# Fitting a nanobody to a DUF3253 domain-containing protein

The nanobody covers a surface made mostly of loops on its target, a DUF3253 domain-containing protein from Alphaproteobacteria. Prolines, a valine and a leucine offer nonpolar footholds between the end of a helix and several acidic side chains. Every structure and outcome described here is computed, and none has been tested in the laboratory.

Target sequence: MTDKPITDRPIDDRSASENAPQGALPSDAEVEASILAMARAREDGKSIDPSDVAKAFGPGENWQRVLPIVRRVAVRLAKEGRLLIYRKGKPVDPEAFRGVYRLGLPRED

Starting nanobody: QLQLVESGGGLVQAGGSMRLSCAASRNIINYDMGWHRQAPGKQRELVAKIENGEIYYADSVKGRFTISRDNTKNTVYLQMNSLKVEDTAVYYCAAVHKRTFYYYWGQGTQVTVSS

Numbering runs sequentially along each chain rather than by an antibody scheme. Residues belong to the nanobody unless labelled as the target's.

The third binding loop, CDR3, supplies most of the starting interface through Phe101, Tyr102 and Tyr103. In the framework, Trp105 hydrogen-bonds to the backbone of target Lys79 and rests against target Glu80, while Gln1 meets target Asp109. Each trial edits the baseline, the best design so far.

## Trial 1: T100M and F101L

In CDR3, Thr100 grazes target Leu84 and Pro91, while Phe101 lies along target Pro91, Val92, Asp93 and Pro94. With methionine and leucine in their places, predicted binding is greatly reduced. No reliable binding arrangement emerges. Leucine may cover the loop less well than a flat ring, though either edit could be responsible.

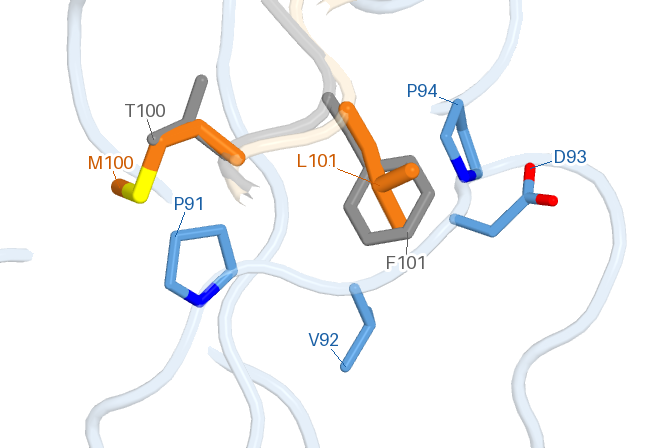
T100M and F101L overlaid on the baseline pose, with old side chains gray, new ones orange and target Pro91 to Pro94 blue. In every panel, a dashed line is a polar contact in that particular model; the discussion ignores those that don't recur across predictions.

## Trial 2: F101K

Lysine alone replaces the ring lying against target Pro91 to Pro94. The edit is predicted to be severely damaging, leaving the nanobody's placement uncertain. Although target Asp93 offers an opposite charge, this position probably depends more on nonpolar packing.

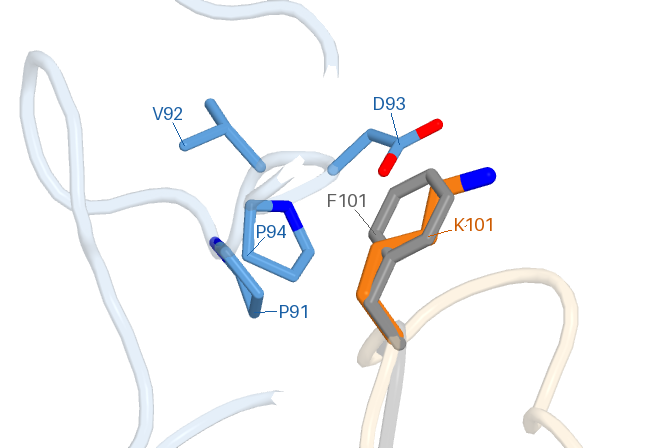
F101K overlaid on the baseline pose beside target Pro91 to Pro94.

## Trial 3: R99M and F101L

Arg99 in CDR3 only brushes target Pro91, part of the loop that Phe101 covers. Replacing them with methionine and leucine reduces predicted binding. The complex is too uncertain to read, but the edit shared with trial 1 casts suspicion on Leu101.

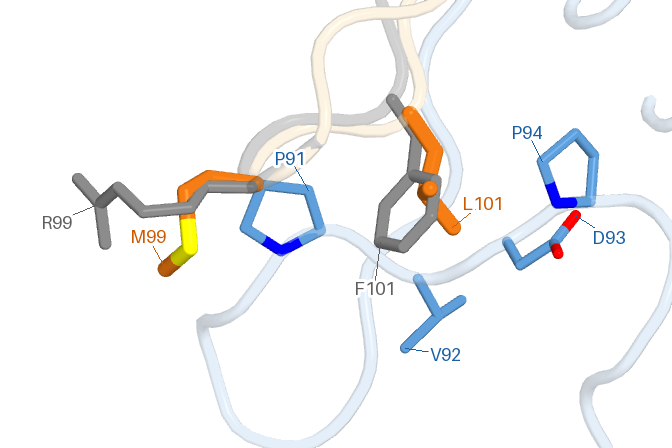
R99M and F101L superimposed on the baseline pose near target Pro91 to Pro94.

## Trial 4: Y102I and Y103D

Tyr102 rests on target Leu84 and Pro106 and hydrogen-bonds to the backbone of target Arg107. Tyr103 sits against target Lys79 and Pro94. Predicted binding is sharply reduced, with no convincing pose. Losing both rings probably removes substantial packing, although their contributions cannot be separated here.

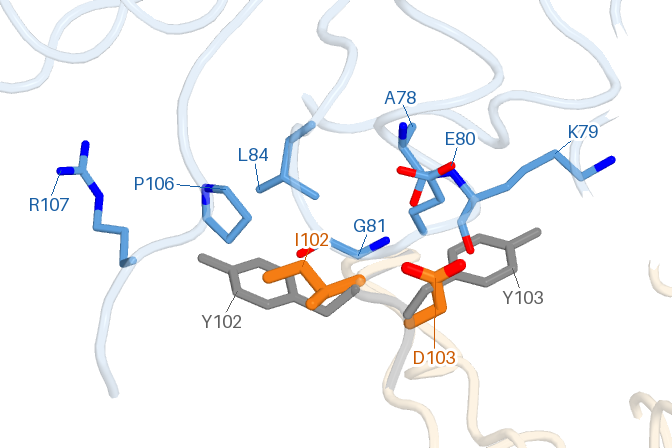
Y102I and Y103D overlaid on the baseline pose near target Lys79, Leu84, Pro106 and Arg107.

## Trial 5: T100W and F101Y

Thr100, lightly touching target Leu84 and Pro91, becomes tryptophan, and Phe101 gains a hydroxyl beside target Pro91 to Pro94. The pair is predicted to be tolerated, and the baseline stays. Trp100 leans on target Pro91, while Tyr101 keeps the loop contacts except target Pro94. Retaining a ring at 101 plausibly preserves the fit.

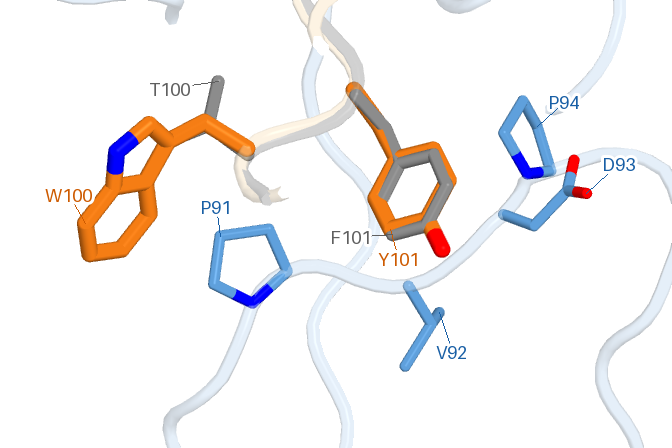
T100W and F101Y beside target Pro91 to Pro94.

## Trial 6: E51K

Glu51 in CDR2 has no lasting contact with the target, and lysine reverses its charge. Predicted binding is improved, making this the baseline. Lys51 forms a salt bridge with target Asp93, and the unedited Lys49 gains one with target Glu95. The edit probably turns repulsion from this acidic loop into attraction, showing why a residue without contacts can still matter.

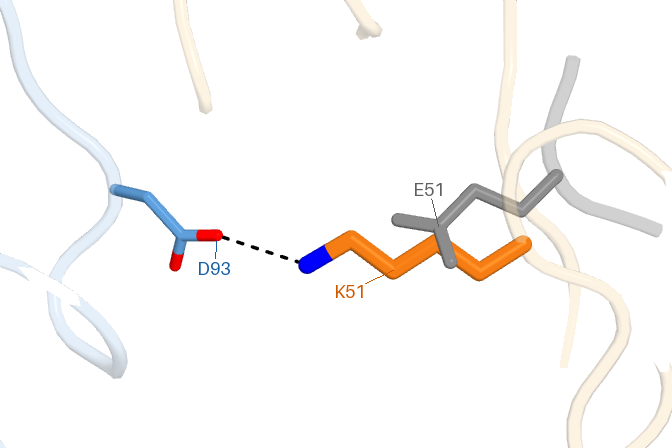
E51K beside target Asp93.

## Trial 7: T100W and Y102R

Thr100 skims target Leu84 and Pro91. Tyr102 now lies against target Leu84, Pro106 and Arg107, with a hydrogen bond to that arginine's backbone. The edits are predicted to be advantageous, and both carry forward.

Trp100 settles on target Pro91. Arg102 keeps the backbone bond and the packing against target Leu84 and Pro106. Elsewhere, target Glu95 gains a hydrogen bond from Tyr103 and loses its bridge to Lys49. Arginine may suit the site because its long stem can pack while its charge complements an acidic neighbourhood, but neither edit is isolated.

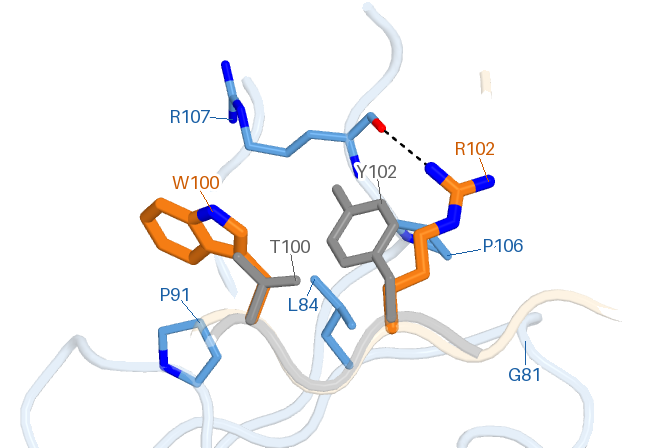
T100W and Y102R near target Leu84, Pro91, Pro106 and Arg107.

## Trial 8: F101V and Y103D

Phe101 now covers target Pro91 to Asp93, while Tyr103 touches target Lys79 and Pro94 and bonds to target Glu95. Substituting valine and aspartate is predicted to be highly damaging. No dependable pose remains, perhaps because such short side chains cannot span the surfaces the rings cover.

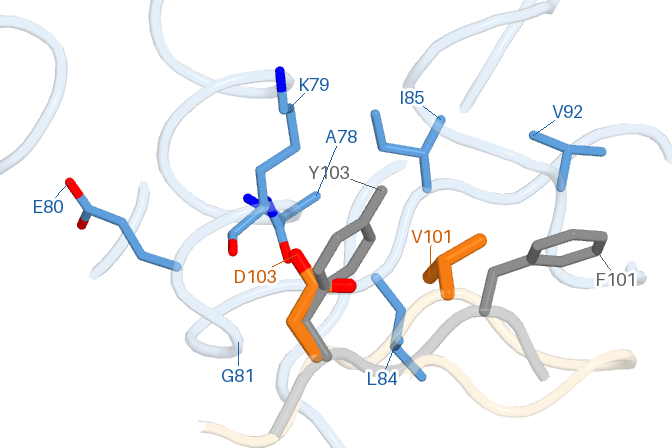
F101V and Y103D overlaid on the baseline pose near target Lys79, Leu84 and Val92.

## Trial 9: Y103Q

Glutamine replaces the tyrosine that contacts target Lys79, Pro94 and Glu95. Predicted binding is greatly reduced, and the nanobody cannot be placed reliably. This single edit shows that Tyr103 matters in its own right. Glutamine can form hydrogen bonds, but probably lacks the necessary reach and flat surface.

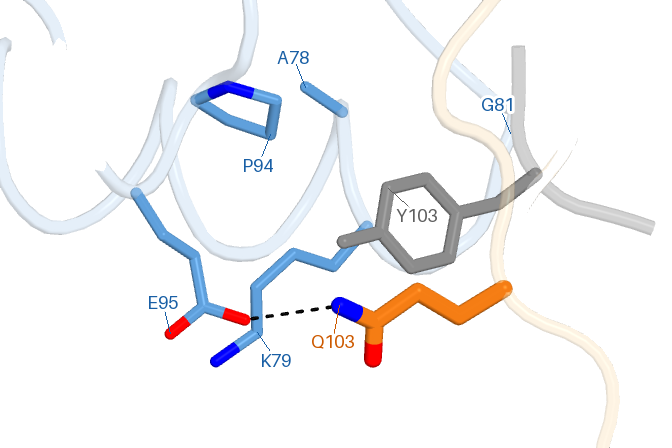
Y103Q near target Lys79, Pro94 and Glu95.

## Trial 10: E54I

Glu54, a CDR2 residue with no persistent target contact, becomes isoleucine. Predicted binding is essentially unchanged, and the edit is not kept. Ile54 finds no partner either, suggesting that the value of removing a negative charge depends on its location.

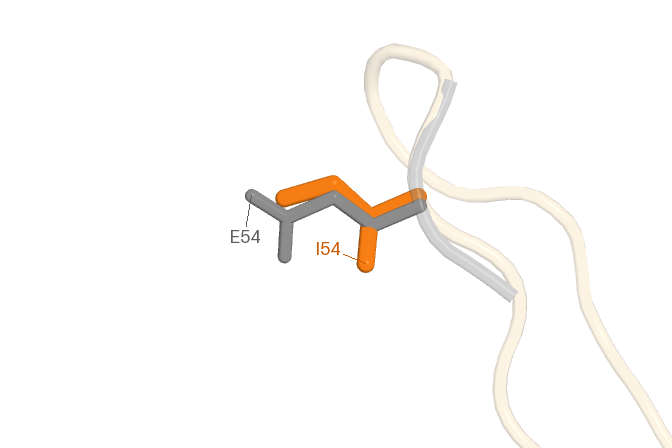
E54I, with no target residue close enough to draw.

## Trial 11: Y103E

Tyr103, resting on target Lys79 and Pro94 and bonded to target Glu95, becomes glutamate. The change is predicted to be severely damaging, with no credible docking arrangement. Any attraction to target Lys79 seems insufficient to offset the lost ring, and target Glu95 may repel the new acid.

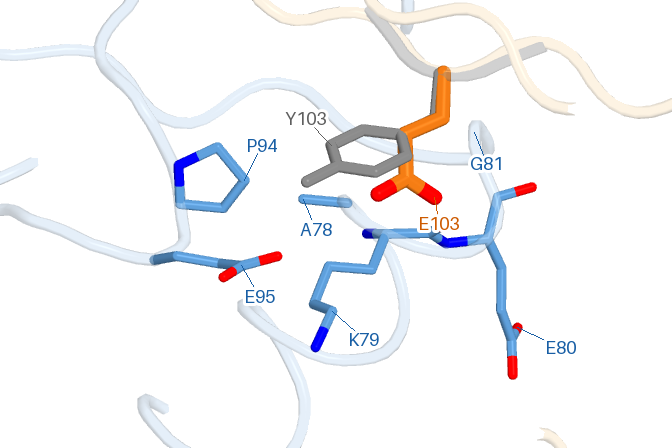
Y103E superimposed on the baseline pose near target Lys79, Pro94 and Glu95.

## Trial 12: R26Y and Y103R

Arg26 in CDR1 just reaches target Asp109, while Tyr103 engages target Lys79, Pro94 and Glu95. Together, the edits leave predicted binding much reduced and the pose unresolved. R26Y may contribute, but the result fits a need for tyrosine's shape at 103 that neither charge can replace.

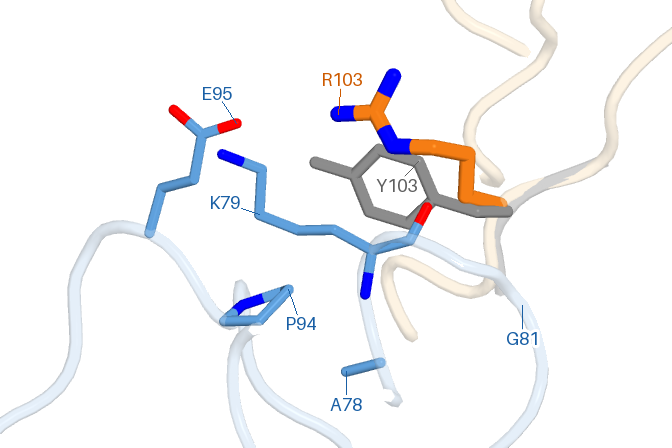
Y103R overlaid on the baseline pose near target Lys79, Pro94 and Glu95.

## Trial 13: W100L and F101M

Trp100 on target Pro91 and Phe101 along target Pro91 to Asp93 both become nonaromatic while staying hydrophobic. Predicted binding is reduced. Leu100 touches target Asp109 instead, while Met101 keeps the same partners. A flexible chain may reach those residues without fitting them as closely as a rigid ring.

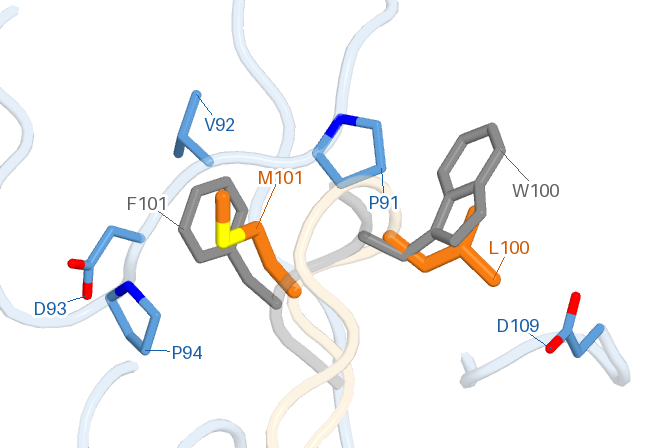
W100L and F101M with target Pro91 to Pro94 and Asp109.

## Trial 14: F101L and Y103F

Leucine replaces Phe101 against target Pro91 to Asp93, and Tyr103 loses the hydroxyl available to target Glu95. This combination is predicted to be damaging. Phe103 still rests on target Lys79 and Pro94 but makes no hydrogen bond. Leu101 reaches only target Pro91 and Val92, and Lys51 loses its bridge to target Asp93. Any of these losses could contribute.

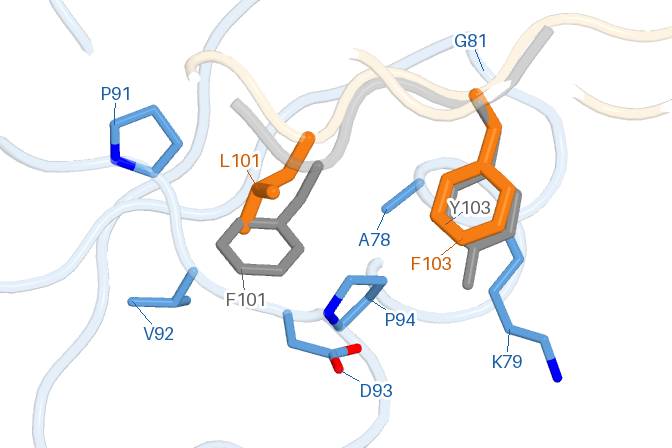
F101L and Y103F near target Lys79 and Pro91 to Pro94.

## Trial 15: W100Y and Y103W

Trp100, on target Pro91, trades residue types with Tyr103, which contacts target Lys79, Pro94 and Glu95. Predicted binding is sharply reduced, and no trustworthy pose results. Tryptophan may be too bulky at 103 or present its hydrogen-bond donor poorly, although Tyr100 could share the blame.

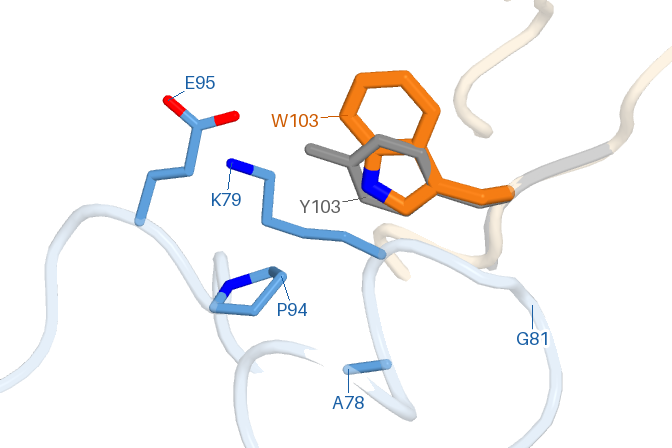
Y103W overlaid on the baseline pose near target Lys79, Pro94 and Glu95.

## Trial 16: F101L and R102Y

Phe101 covers target Pro91 to Asp93, and Arg102 meets target Leu84, Pro106 and the backbone of target Arg107. Introducing leucine while restoring tyrosine is predicted to be very damaging. Without a settled pose, contacts cannot explain the drop, though every variant carrying Leu101 has fared worse than its baseline.

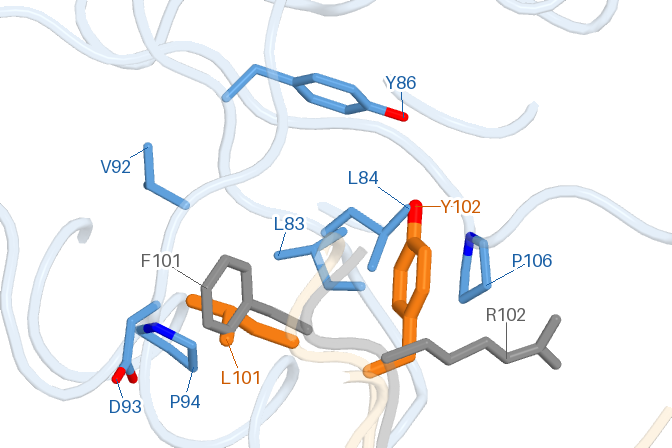
F101L and R102Y superimposed on the baseline pose near target Leu84, Val92, Asp93 and Pro106.

## Trial 17: D32N and W100T

Asp32 in CDR1, which has no stable target contact, becomes asparagine, while Trp100 on target Pro91 reverts to threonine. Predicted binding is improved, and both edits enter the baseline. Asn32 also lacks a steady partner, and Thr100 merely grazes target Leu84 and Pro91, so contacts do not explain the gain. Removing a negative charge may ease the approach to an acidic surface.

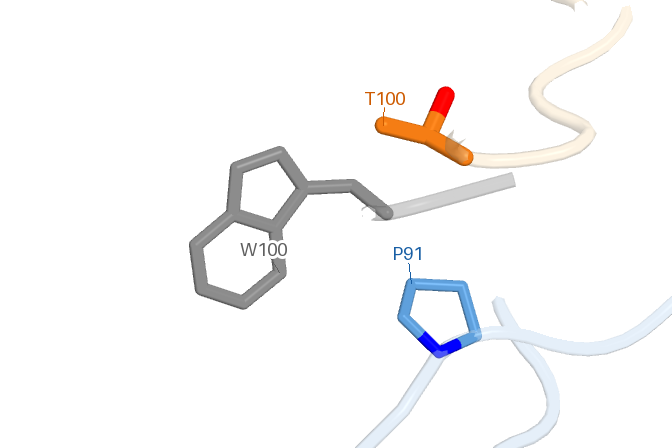
W100T beside target Pro91.

## Trial 18: Y103E

Glutamate replaces Tyr103 in the updated baseline, where the tyrosine still contacts target Lys79, Pro94 and Glu95. Predicted binding is again greatly reduced, with no clear placement. The need for tyrosine apparently survives the changes at 32 and 100.

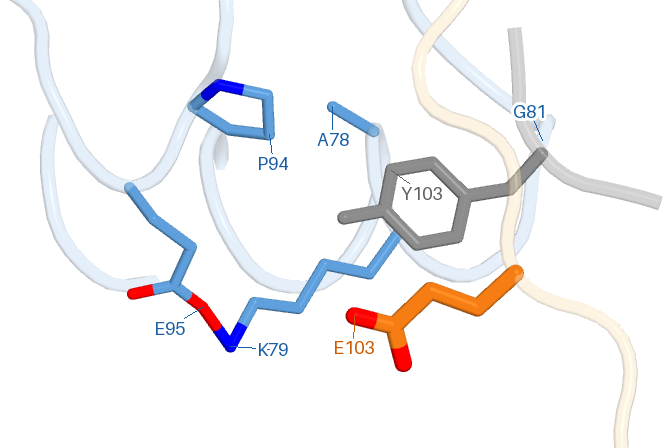
Y103E near target Lys79, Pro94 and Glu95.

## Trial 19: K49I and K51V

In CDR2, Lys49 now has no regular partner, whereas Lys51 pairs with target Asp93. Making both hydrophobic is predicted to be severely damaging, and the pose becomes uncertain. Losing the salt bridge and the positive charge near the acidic loop is a likely cause, though the edits are not separated.

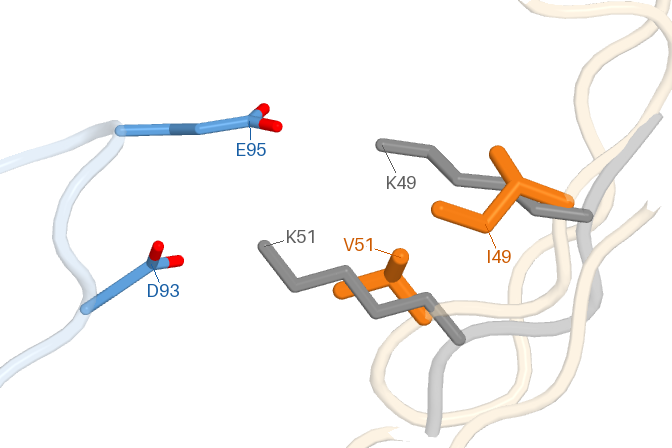
K49I and K51V overlaid on the baseline pose near target Asp93 and Glu95.

## What this target wants from a binder

The best design comes from trial 17 and differs from the start by D32N, E51K and Y102R. Its predicted binding is greatly improved over the start, and its interface is modelled with moderate confidence.

Final nanobody: QLQLVESGGGLVQAGGSMRLSCAASRNIINYNMGWHRQAPGKQRELVAKIKNGEIYYADSVKGRFTISRDNTKNTVYLQMNSLKVEDTAVYYCAAVHKRTFRYYWGQGTQVTVSS

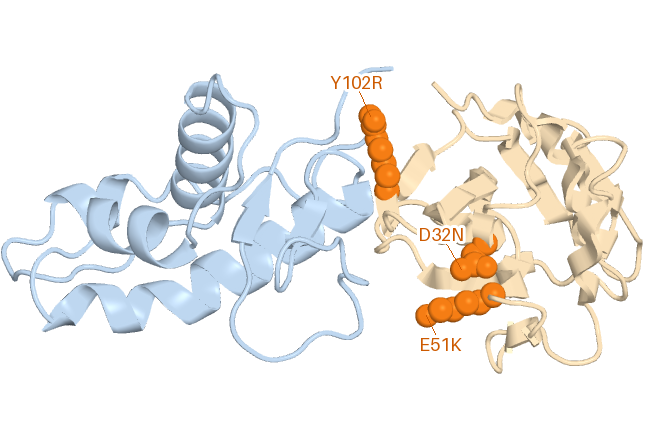
The final complex, with the target pale blue, the nanobody pale orange and the side chains changed by D32N, E51K and Y102R as orange spheres.

The predictions favor aromatic packing supported by well-placed positive charge. Position 101 prefers phenylalanine along target Pro91 to Pro94, with tyrosine tolerated in the pairing tried. Position 103 calls for tyrosine, which combines packing against target Lys79 and Pro94 with a hydrogen bond to target Glu95.

Around these rings, Lys51 pairs with target Asp93. Arg102 covers target Leu84 and Pro106 and bonds to the backbone of target Arg107, as tyrosine also can. Trp105 holds target Lys79 and Glu80, though no trial tests it. Position 100 needs no bulk.

The predictions argue against nonaromatic residues at 101, replacing Tyr103 even with another ring, an acid at 51, and stripping both lysines from positions 49 and 51.